# Antibody substitutions against a bacterial cupin type-2 domain-containing protein

Target sequence: MFIFHKETTLEDLGNGVTRRILAHDGKMMAVEVNFEQGAIGPMHNHPHEQLTYVLSGEFEFTIGEEKHVVRAGDTLYKRPNIMHGCVCLKPGTLLDTFTPVREDFLKA

Starting antibody Fv, numbered sequentially along its heavy (H:) and light (L:) chains: VH: QVQLVQSGAEVKKPGASVKVSCKASGYNFSRGIIHWVRQAPGQGLEWMGRILFGSGSTKYAPRLQDRVTMTRDTSTSTVYMELSSLRSEDTAVYYCASETPLYEYWGQGTTVTVSS VL: DVVMTQSPLSLPVTLGQPASISCKSSQSVVHSEGYNQLNWFQQRPGQSPRRLIYQISYRDPGVPDRFSGSGSGTDFTLKISRVEAEDVGVYYCLQGLLNQRLFGQGTRLEIK

Predicted structure:
């Protein structure tokens, strides 16, 4: 399966955050999330295992009780149901990957 | 200790403008969303708008967007809310609130009285 | 526009008894991540508001466990299992999605 970026839909999540659902099939899903400076990914959890690659920018992430600043090239692992959130310190993009597929993102 | 410290009380005449400041102490605003909320005497909370401190991007409540301006000064970790063309209905306590992923901090409030 | 409606607007309670406050949104609002930013705030007399509950049911740090939030869809509830004297004040629900903060009208809790 090939998903071409120009054919994906940019979704406005509000407060300086946008998202594109990328490739997803079987047990895996990729999602692009874009942040303007000062935008927040609110604290939340989900049963899905999540790996995040920082494509660009700079973020302060909170994962459980830990808080760190991360930049392009850094990766983050989020266990199922662990609370996590972030603040965008320099405008940037995250590549979020999930297993299983975030079916909740695919429903209208 | 984290505190949001607001400027002092103000008394204004109808038609004037007011500018309220909100400064972080023990905390750096560069990490979040700053909201302004007002409360008229004996009334509930009314959201006025927010500023993304990092970018300076603003969003205002539709009923106020023609009269409200929010700005920030990154060097002093301070945000400002200016409300123009004041009316008696603008008499309220004005709060700033800093939203982060886990915590929310509120200022002590600034009383603005608009009277003829 | 989404409207948040609280009931009751006035809630006299006997000390030590439970209290329940309802908040209803005019339409369901769910974040694309599948959660709802329905928060509860307390404002004690003469003080700034304080967040108690975020995302329907999570207590902020330092909030006593006698406070609990629940709900789904358009209907949400804040419960206090045993009201104490320090709980006097006004309680607000807040929907924090879509670039706005949409407050309910407030519920005034008093000891009778």
């Amino acid at each position: 399966m090939f998903i071409f970026h120009k054919e994906t839909t940019l979704e406005d999540l509000g407060n300086g955050v946008t998202r594109r659902i990328l490739a997803h099939d079987g047990k895996m899903m990729a999602v692009e999330v874009n942040f303007e400076q000062g935008a927040i990914g609110p604290m939340h959890n989900h049963p899905h295992e999540q790996l995040t690659y920082v494509l660009s920018g700079e973020f302060e992430f909170t994962i459980g009780e830990e808080k760190h600043v991360v930049r392009a090239g850094d990766t983050l692992y989020k266990r199922p149901n662990i609370m996590h959130g972030c603040v965008c310190l320099k405008p940037g993009t995250l590549l979020d990957t999930f297993t299983p597929v975030r079916e909740d993102f695919l429903k209208a | 200790q984290v505190q949001l410290v607001q400027s002092g009380a103000e008394v204004k005449k109808p038609g004037a403008s007011v500018k309220v400041s909100c400064k972080a102490s023990g905390y750096n605003f560069s990490r979040g969303i700053i909201h302004w909320v007002r409360q008229a005497p004996g009334q509930g909370l009314e959201w006025m708008g927010r500023i993304l401190f990092g970018s300076g991007s603003t969003k205002y409540a539709p009923r106020l967007q023609d009269r409200v301006t929010m700005t920030r000064d990154t060097s002093t970790s301070t945000v400002y809310m200016e409300l123009s063309s004041l009316r008696s209905e603008d008499t309220a306590v004005y709060y700033c609130a800093s939203e982060t992923p886990l915590y929310e901090y509120w200022g002590q409030g600034t009383t603005v009285t608009v009277s003829s | 526009d989404v409207v948040m409606t609280q009931s009751p607007l006035s809630l006299p309670v006997t000390l030590g008894q439970p209290a329940s406050i309802s908040c209803k949104s005019s339409q369901s609002v769910v974040h694309s991540e599948g959660y709802n930013q329905l928060n509860w705030f307390q404002q004690r007399p003469g003080q700034s508001p304080r967040r108690l509950i975020y995302q329907i049911s999570y207590r902020d740090p330092g909030v006593p466990d006698r406070f609990s939030g629940s709900g789904s869809g358009t209907d949400f509830t804040l419960k206090i299992s045993r009201v104490e004297a320090e709980d006097v004040g006004v309680y607000y629900c807040l929907q924090g999605l879509l670039n706005q903060r949409l407050f309910g009208q407030g519920t005034r809790l008093e000891i009778k």

All structures and binding outcomes here are computed predictions, and none has been tested by experiment.

## Heavy-chain contacts with target Glu60 and Glu36

H:R31D replaces a CDR-H1 arginine that forms a salt bridge with target Glu60 and rests against Val87 and Leu89. Carrying it, the binder is predicted to bind far worse than the template, the best design so far and at present the starting one. No reliable pose emerges. A short, negative side chain probably repels Glu60 and leaves the hydrophobic pair uncovered.

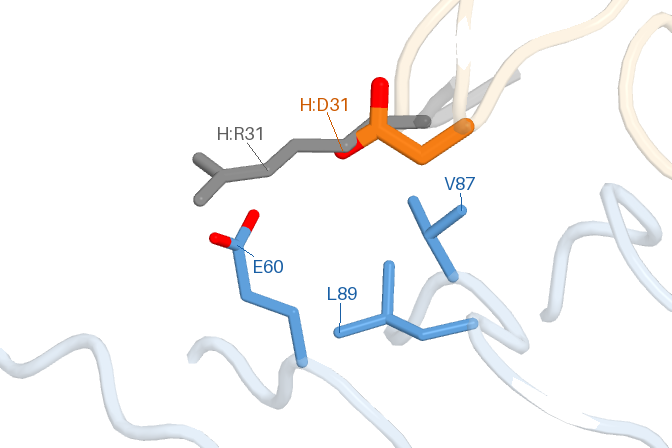
H:R31D beside target Glu60, Val87 and Leu89, with the old side chain gray, the new one orange and target residues blue. Throughout, dashed lines are the polar contacts of just the one model drawn; the discussion ignores those that don't recur across predictions.

H:S55L removes a CDR-H2 serine that hydrogen-bonds to target Glu36. Its modelled effect on binding is strongly unfavorable. The mutant cannot be placed with confidence, but leucine has no hydroxyl to offer the carboxylate and may be too bulky for this loop.

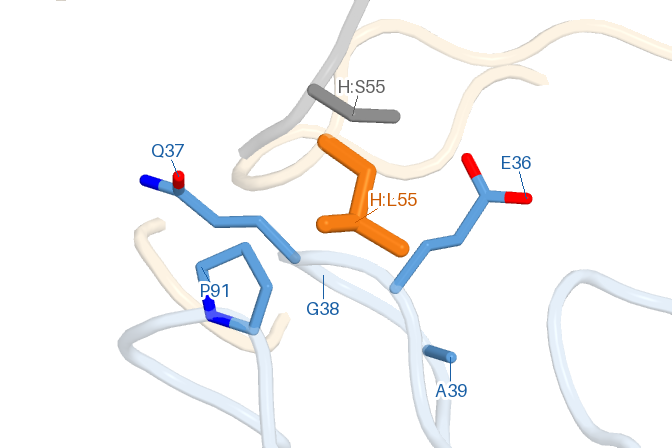
H:S55L laid onto the earlier design's pose, with target Glu36, Gln37, Gly38, Ala39 and Pro91.

## The light-chain framework, CDR-L1 and CDR-L3

L:Y54K changes a framework tyrosine that lies against target Met83. The predicted affinity of this mutant comes out far behind the template's. Its pose is uncertain too. Methionine packs well against aromatic rings, and a flexible, charged lysine is probably a poor stand-in.

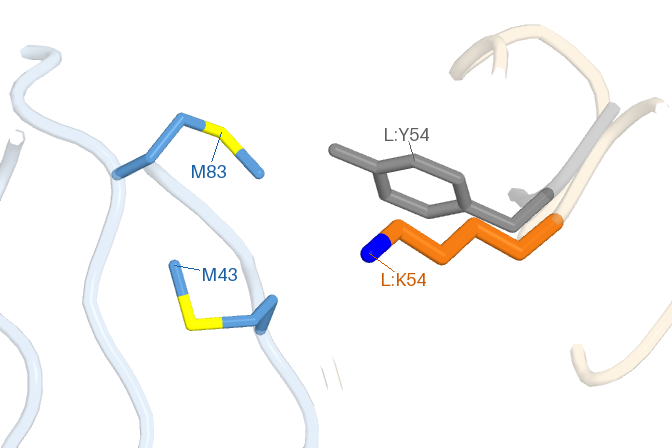
L:Y54K laid onto the earlier design's pose, with target Met43 and Met83.

L:S32V replaces a CDR-L1 serine that hydrogen-bonds to target Arg19. With valine here, predicted binding improves, and the mutant becomes the template. L:Val32 only grazes target Asp104, while neighboring L:Glu33 gains packing against His44. The hydrogen bond is evidently dispensable, and the branched side chain may help by settling the loop differently.

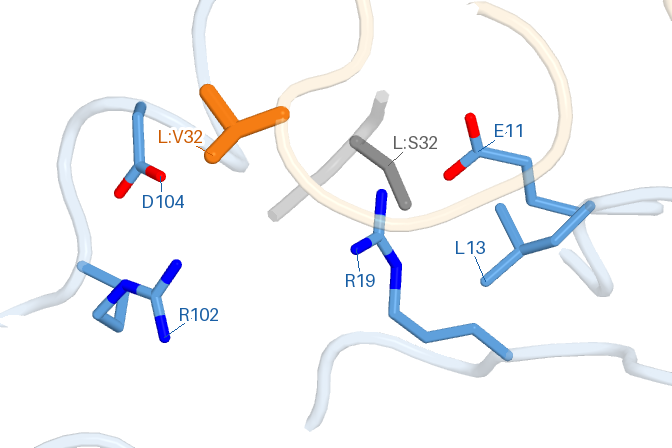
L:S32V among target Glu11, Leu13, Arg19, Arg102 and Asp104.

L:L97G strips the side chain from a CDR-L3 leucine that has no consistent contact with the target. The computed effect on binding is negligible, so the template stays. The glycine brushes target Asn15, and L:Asn99 picks up contacts with Gly14 and the Asn15 backbone. Meanwhile L:Leu98 leaves Asp12, and L:Glu33 leaves Phe105 and sits near the like-charged Asp104. These gains and losses may cancel.

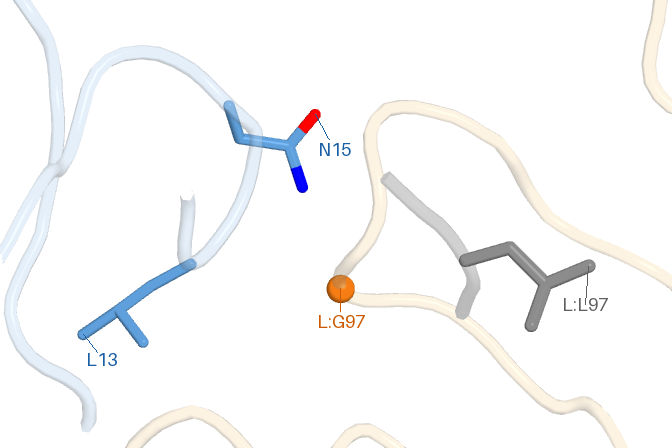
L:L97G near target Leu13 and Asn15, with the old binder laid onto the new pose.

L:Y35K alters a CDR-L1 tyrosine that, in the current template, packs against target Leu13 and shares a backbone hydrogen bond with it. Predicted affinity comes out about even, and the substitution is not kept. The lysine hydrogen-bonds to the backbone of target Asn45 instead, while L:Glu33 trades its packing on His44 for a backbone hydrogen bond with Arg102. The loop seems able to use alternative partners.

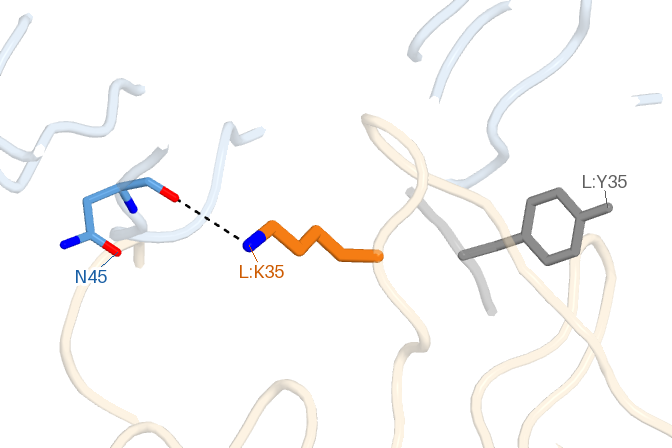
L:Y35K and target Asn45, with the old binder laid onto the new pose.

## Heavy-chain residues facing target Ile40 and Asn15

H:T100R replaces a CDR-H3 threonine that only skims target Ile40. Carrying arginine, the binder is severely impaired in predicted binding, and the template stands. The pose shifts, leaving the arginine in marginal contact with target Glu36. H:Leu52 loses Glu36, H:Glu99 loses Ile40, and the backbone hydrogen bond between H:Pro101 and Met43 disappears. A residue with little contact of its own may still have no room to grow.

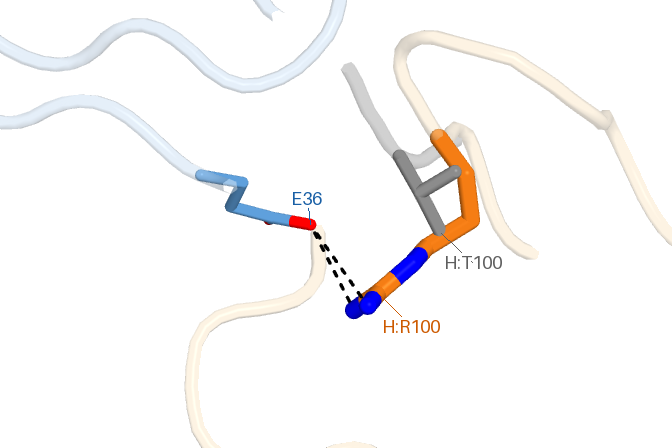
H:T100R and target Glu36, with the old binder laid onto the new pose.

H:R50K exchanges the CDR-H2 arginine that hydrogen-bonds to target Asn15 for another basic residue. The prediction is strongly unfavorable, and the mutant is set aside. Lysine still bonds to Asn15 and also packs against it, and CDR-H2 gains contacts with Glu36, Gln37 and Ala39. However, L:Glu33 and L:Tyr58 lose contacts with target His44, and L:Tyr54 loses a hydrogen bond to the Met43 backbone. The local contacts do not explain the drop; arginine's longer reach may help seat both chains together.

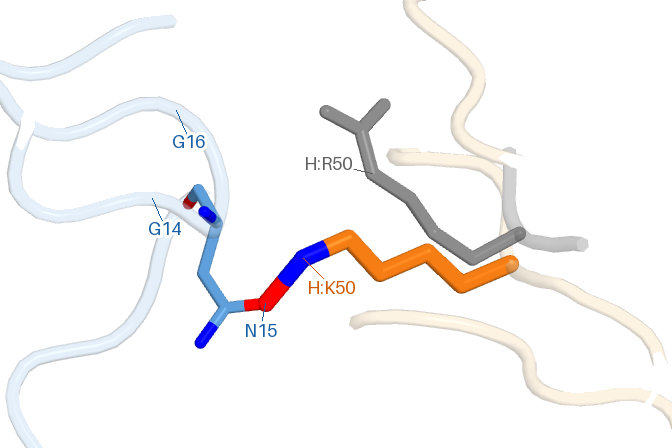
H:R50K beside target Gly14, Asn15 and Gly16.

## The light chain around target His44

L:Y58P removes a CDR-L2 tyrosine that packs against target His44 and Met83 and hydrogen-bonds to Asn45, including its backbone. In computed affinity the mutant is roughly level with the template, which is retained. Proline scarcely reaches Met83. H:Pro101 and L:Tyr54 lose their hydrogen bonds to Met43, and H:Leu52 leaves Asn15. In return, H:Pro101 packs against Met43 and Val87, and H:Ser30 forms a backbone hydrogen bond with Gly38, which may offset the losses.

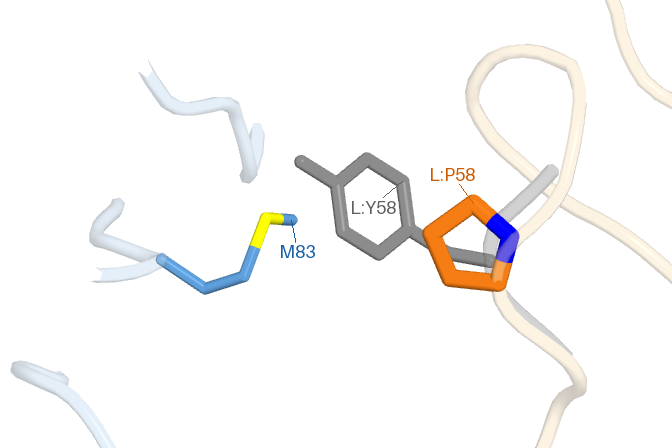
L:Y58P and target Met83, with the old binder laid onto the new pose.

L:H31K changes a CDR-L1 histidine that makes no lasting contact with the target. Predicted binding is essentially unchanged, and the substitution is not carried forward. Lysine finds no steady partner either. L:Glu33 loses its contacts with target His44 and its salt bridge with Arg102, which suggests that these contribute little.

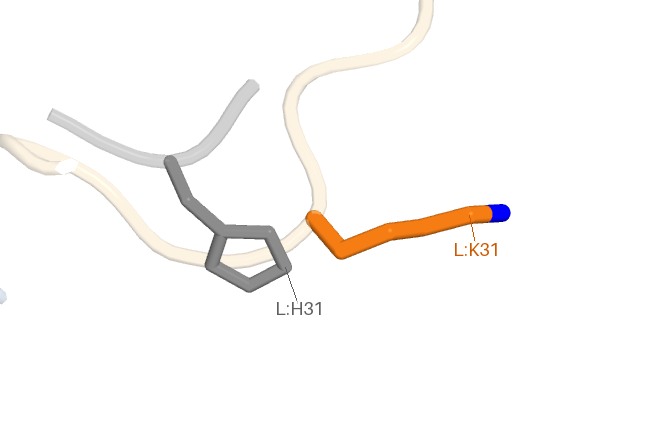
L:H31K, with the old binder laid onto the new pose and no target residue close enough to draw.

## The heavy-chain loops over the target's strands

H:I33V shortens a CDR-H1 isoleucine that packs against target Asn15 and Ile40. The model shows no real effect on binding, so isoleucine stays. Valine keeps Asn15 but no longer reaches Ile40. Elsewhere, L:Gln55 gains packing on target Pro42, and L:Glu33 lies near the like-charged Asp104. Either branched hydrophobic residue appears adequate here.

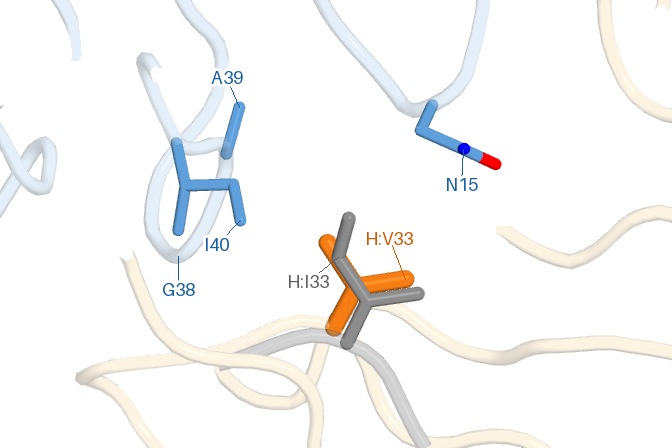
H:I33V with target Asn15, Gly38, Ala39 and Ile40.

H:L52I moves the branch point of a CDR-H2 leucine that rests against target Asn15 and Glu36. This mutant comes out ahead in predicted affinity and becomes the template, with L:S32V retained. Isoleucine keeps Asn15 and packs on Gly38 in place of Glu36, while H:Ser55 gains a backbone hydrogen bond with Gln37. The new shape probably lets the loop lie closer to the target's main chain.

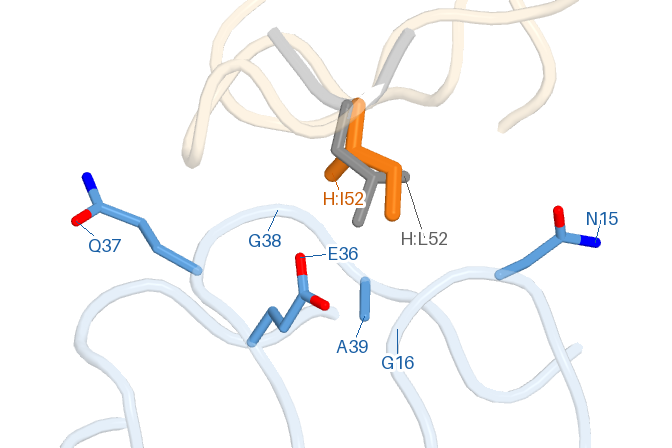
H:L52I with target Asn15, Gly16, Glu36, Gln37, Gly38 and Ala39.

H:P101Y replaces a CDR-H3 proline that packs against target Ile40 and shares a backbone hydrogen bond with Met43. Carrying tyrosine, the binder improves in predicted binding and takes over as the template. Both contacts survive, and H:Tyr101 also packs against Met43, Glu60, Thr62, Gly85, Cys86 and Val87 and hydrogen-bonds to Glu60 and Thr62. H:Ser55 gains packing on Glu36. The ring likely covers strand surface that proline leaves open, with its hydroxyl suiting the polar edge.

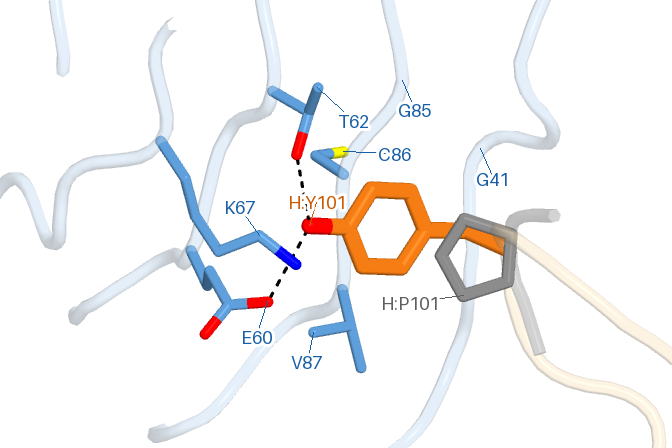
H:P101Y with target Gly41, Glu60, Thr62, Lys67, Gly85, Cys86 and Val87.

H:G32D adds a charged side chain to a CDR-H1 glycine that lightly touches target Gly38. The expected effect on binding is strongly unfavorable, and glycine stays. Aspartate makes no stable contact, H:Ile33 loses its packing on Asn15, and H:Ser55 loses its packing on Glu36. The loop may need glycine's small size or backbone freedom to position its neighbors.

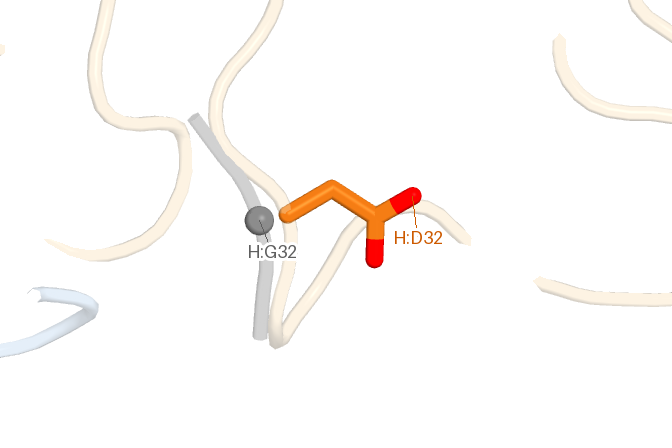
H:G32D, with no target residue close enough to draw.

H:Y101R replaces the tyrosine that spans target Ile40, Met43 and Gly85 to Val87 and hydrogen-bonds to Glu60 and Thr62. Set against the template, its predicted affinity falls far behind, so tyrosine is kept. Arginine forms a salt bridge with Glu60 and preserves the hydrogen bonds to Thr62 and the Met43 backbone. However, it packs only on Cys86 and brings positive charge close to target Lys67. The salt bridge apparently cannot make up for the lost packing and likely repulsion.

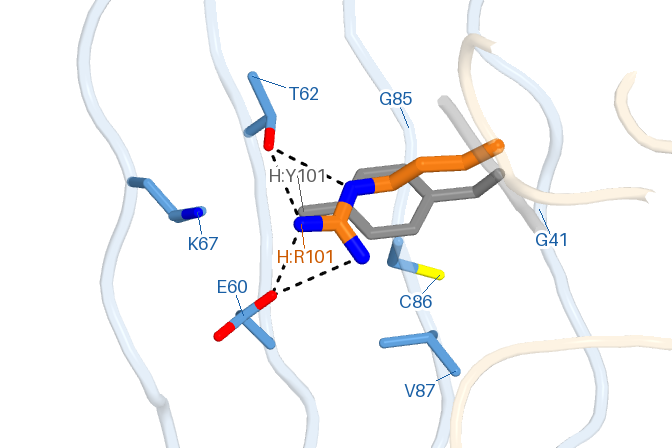
H:Y101R with target Gly41, Glu60, Thr62, Lys67, Gly85, Cys86 and Val87.

## What the target wants from a binder

The best design overall is L:S32V/H:L52I/H:P101Y. It has a confidently modelled interface and is predicted to bind far better than the starting antibody.

Final sequence: VH: QVQLVQSGAEVKKPGASVKVSCKASGYNFSRGIIHWVRQAPGQGLEWMGRIIFGSGSTKYAPRLQDRVTMTRDTSTSTVYMELSSLRSEDTAVYYCASETYLYEYWGQGTTVTVSS VL: DVVMTQSPLSLPVTLGQPASISCKSSQSVVHVEGYNQLNWFQQRPGQSPRRLIYQISYRDPGVPDRFSGSGSGTDFTLKISRVEAEDVGVYYCLQGLLNQRLFGQGTRLEIK

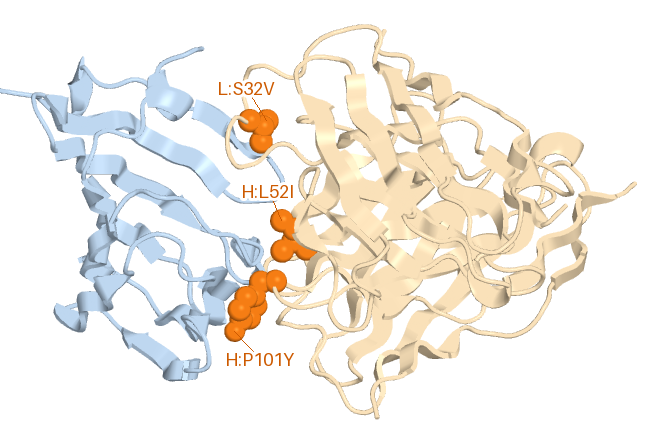
The whole final complex, with the target pale blue, the binder pale orange and the side chains that differ from the start as orange spheres.

The predictions favor an interface centered on the heavy chain. H:101 does best with tyrosine, whose ring covers the surface around target Ile40, Met43 and Val87 while its hydroxyl meets Glu60 and Thr62. Arginine is favored at H:31, opposite Glu60, and at H:50, opposite Asn15. H:52 prefers isoleucine to leucine, H:33 accepts isoleucine or valine, and a small hydrogen-bonding serine suits H:55 beside Glu36.

On the light chain, the predictions favor keeping aromatic L:Tyr54 against the target's Pro42 and Met43, and prefer valine to serine at L:32. Positions L:31, L:35, L:58 and L:97 each tolerate the substitution tried, without a predicted gain.

The substitutions to avoid, by these predictions, are aspartate at H:31 or H:32, arginine at H:100 or H:101, leucine at H:55, and lysine at L:54 or H:50, even though the last preserves the charge.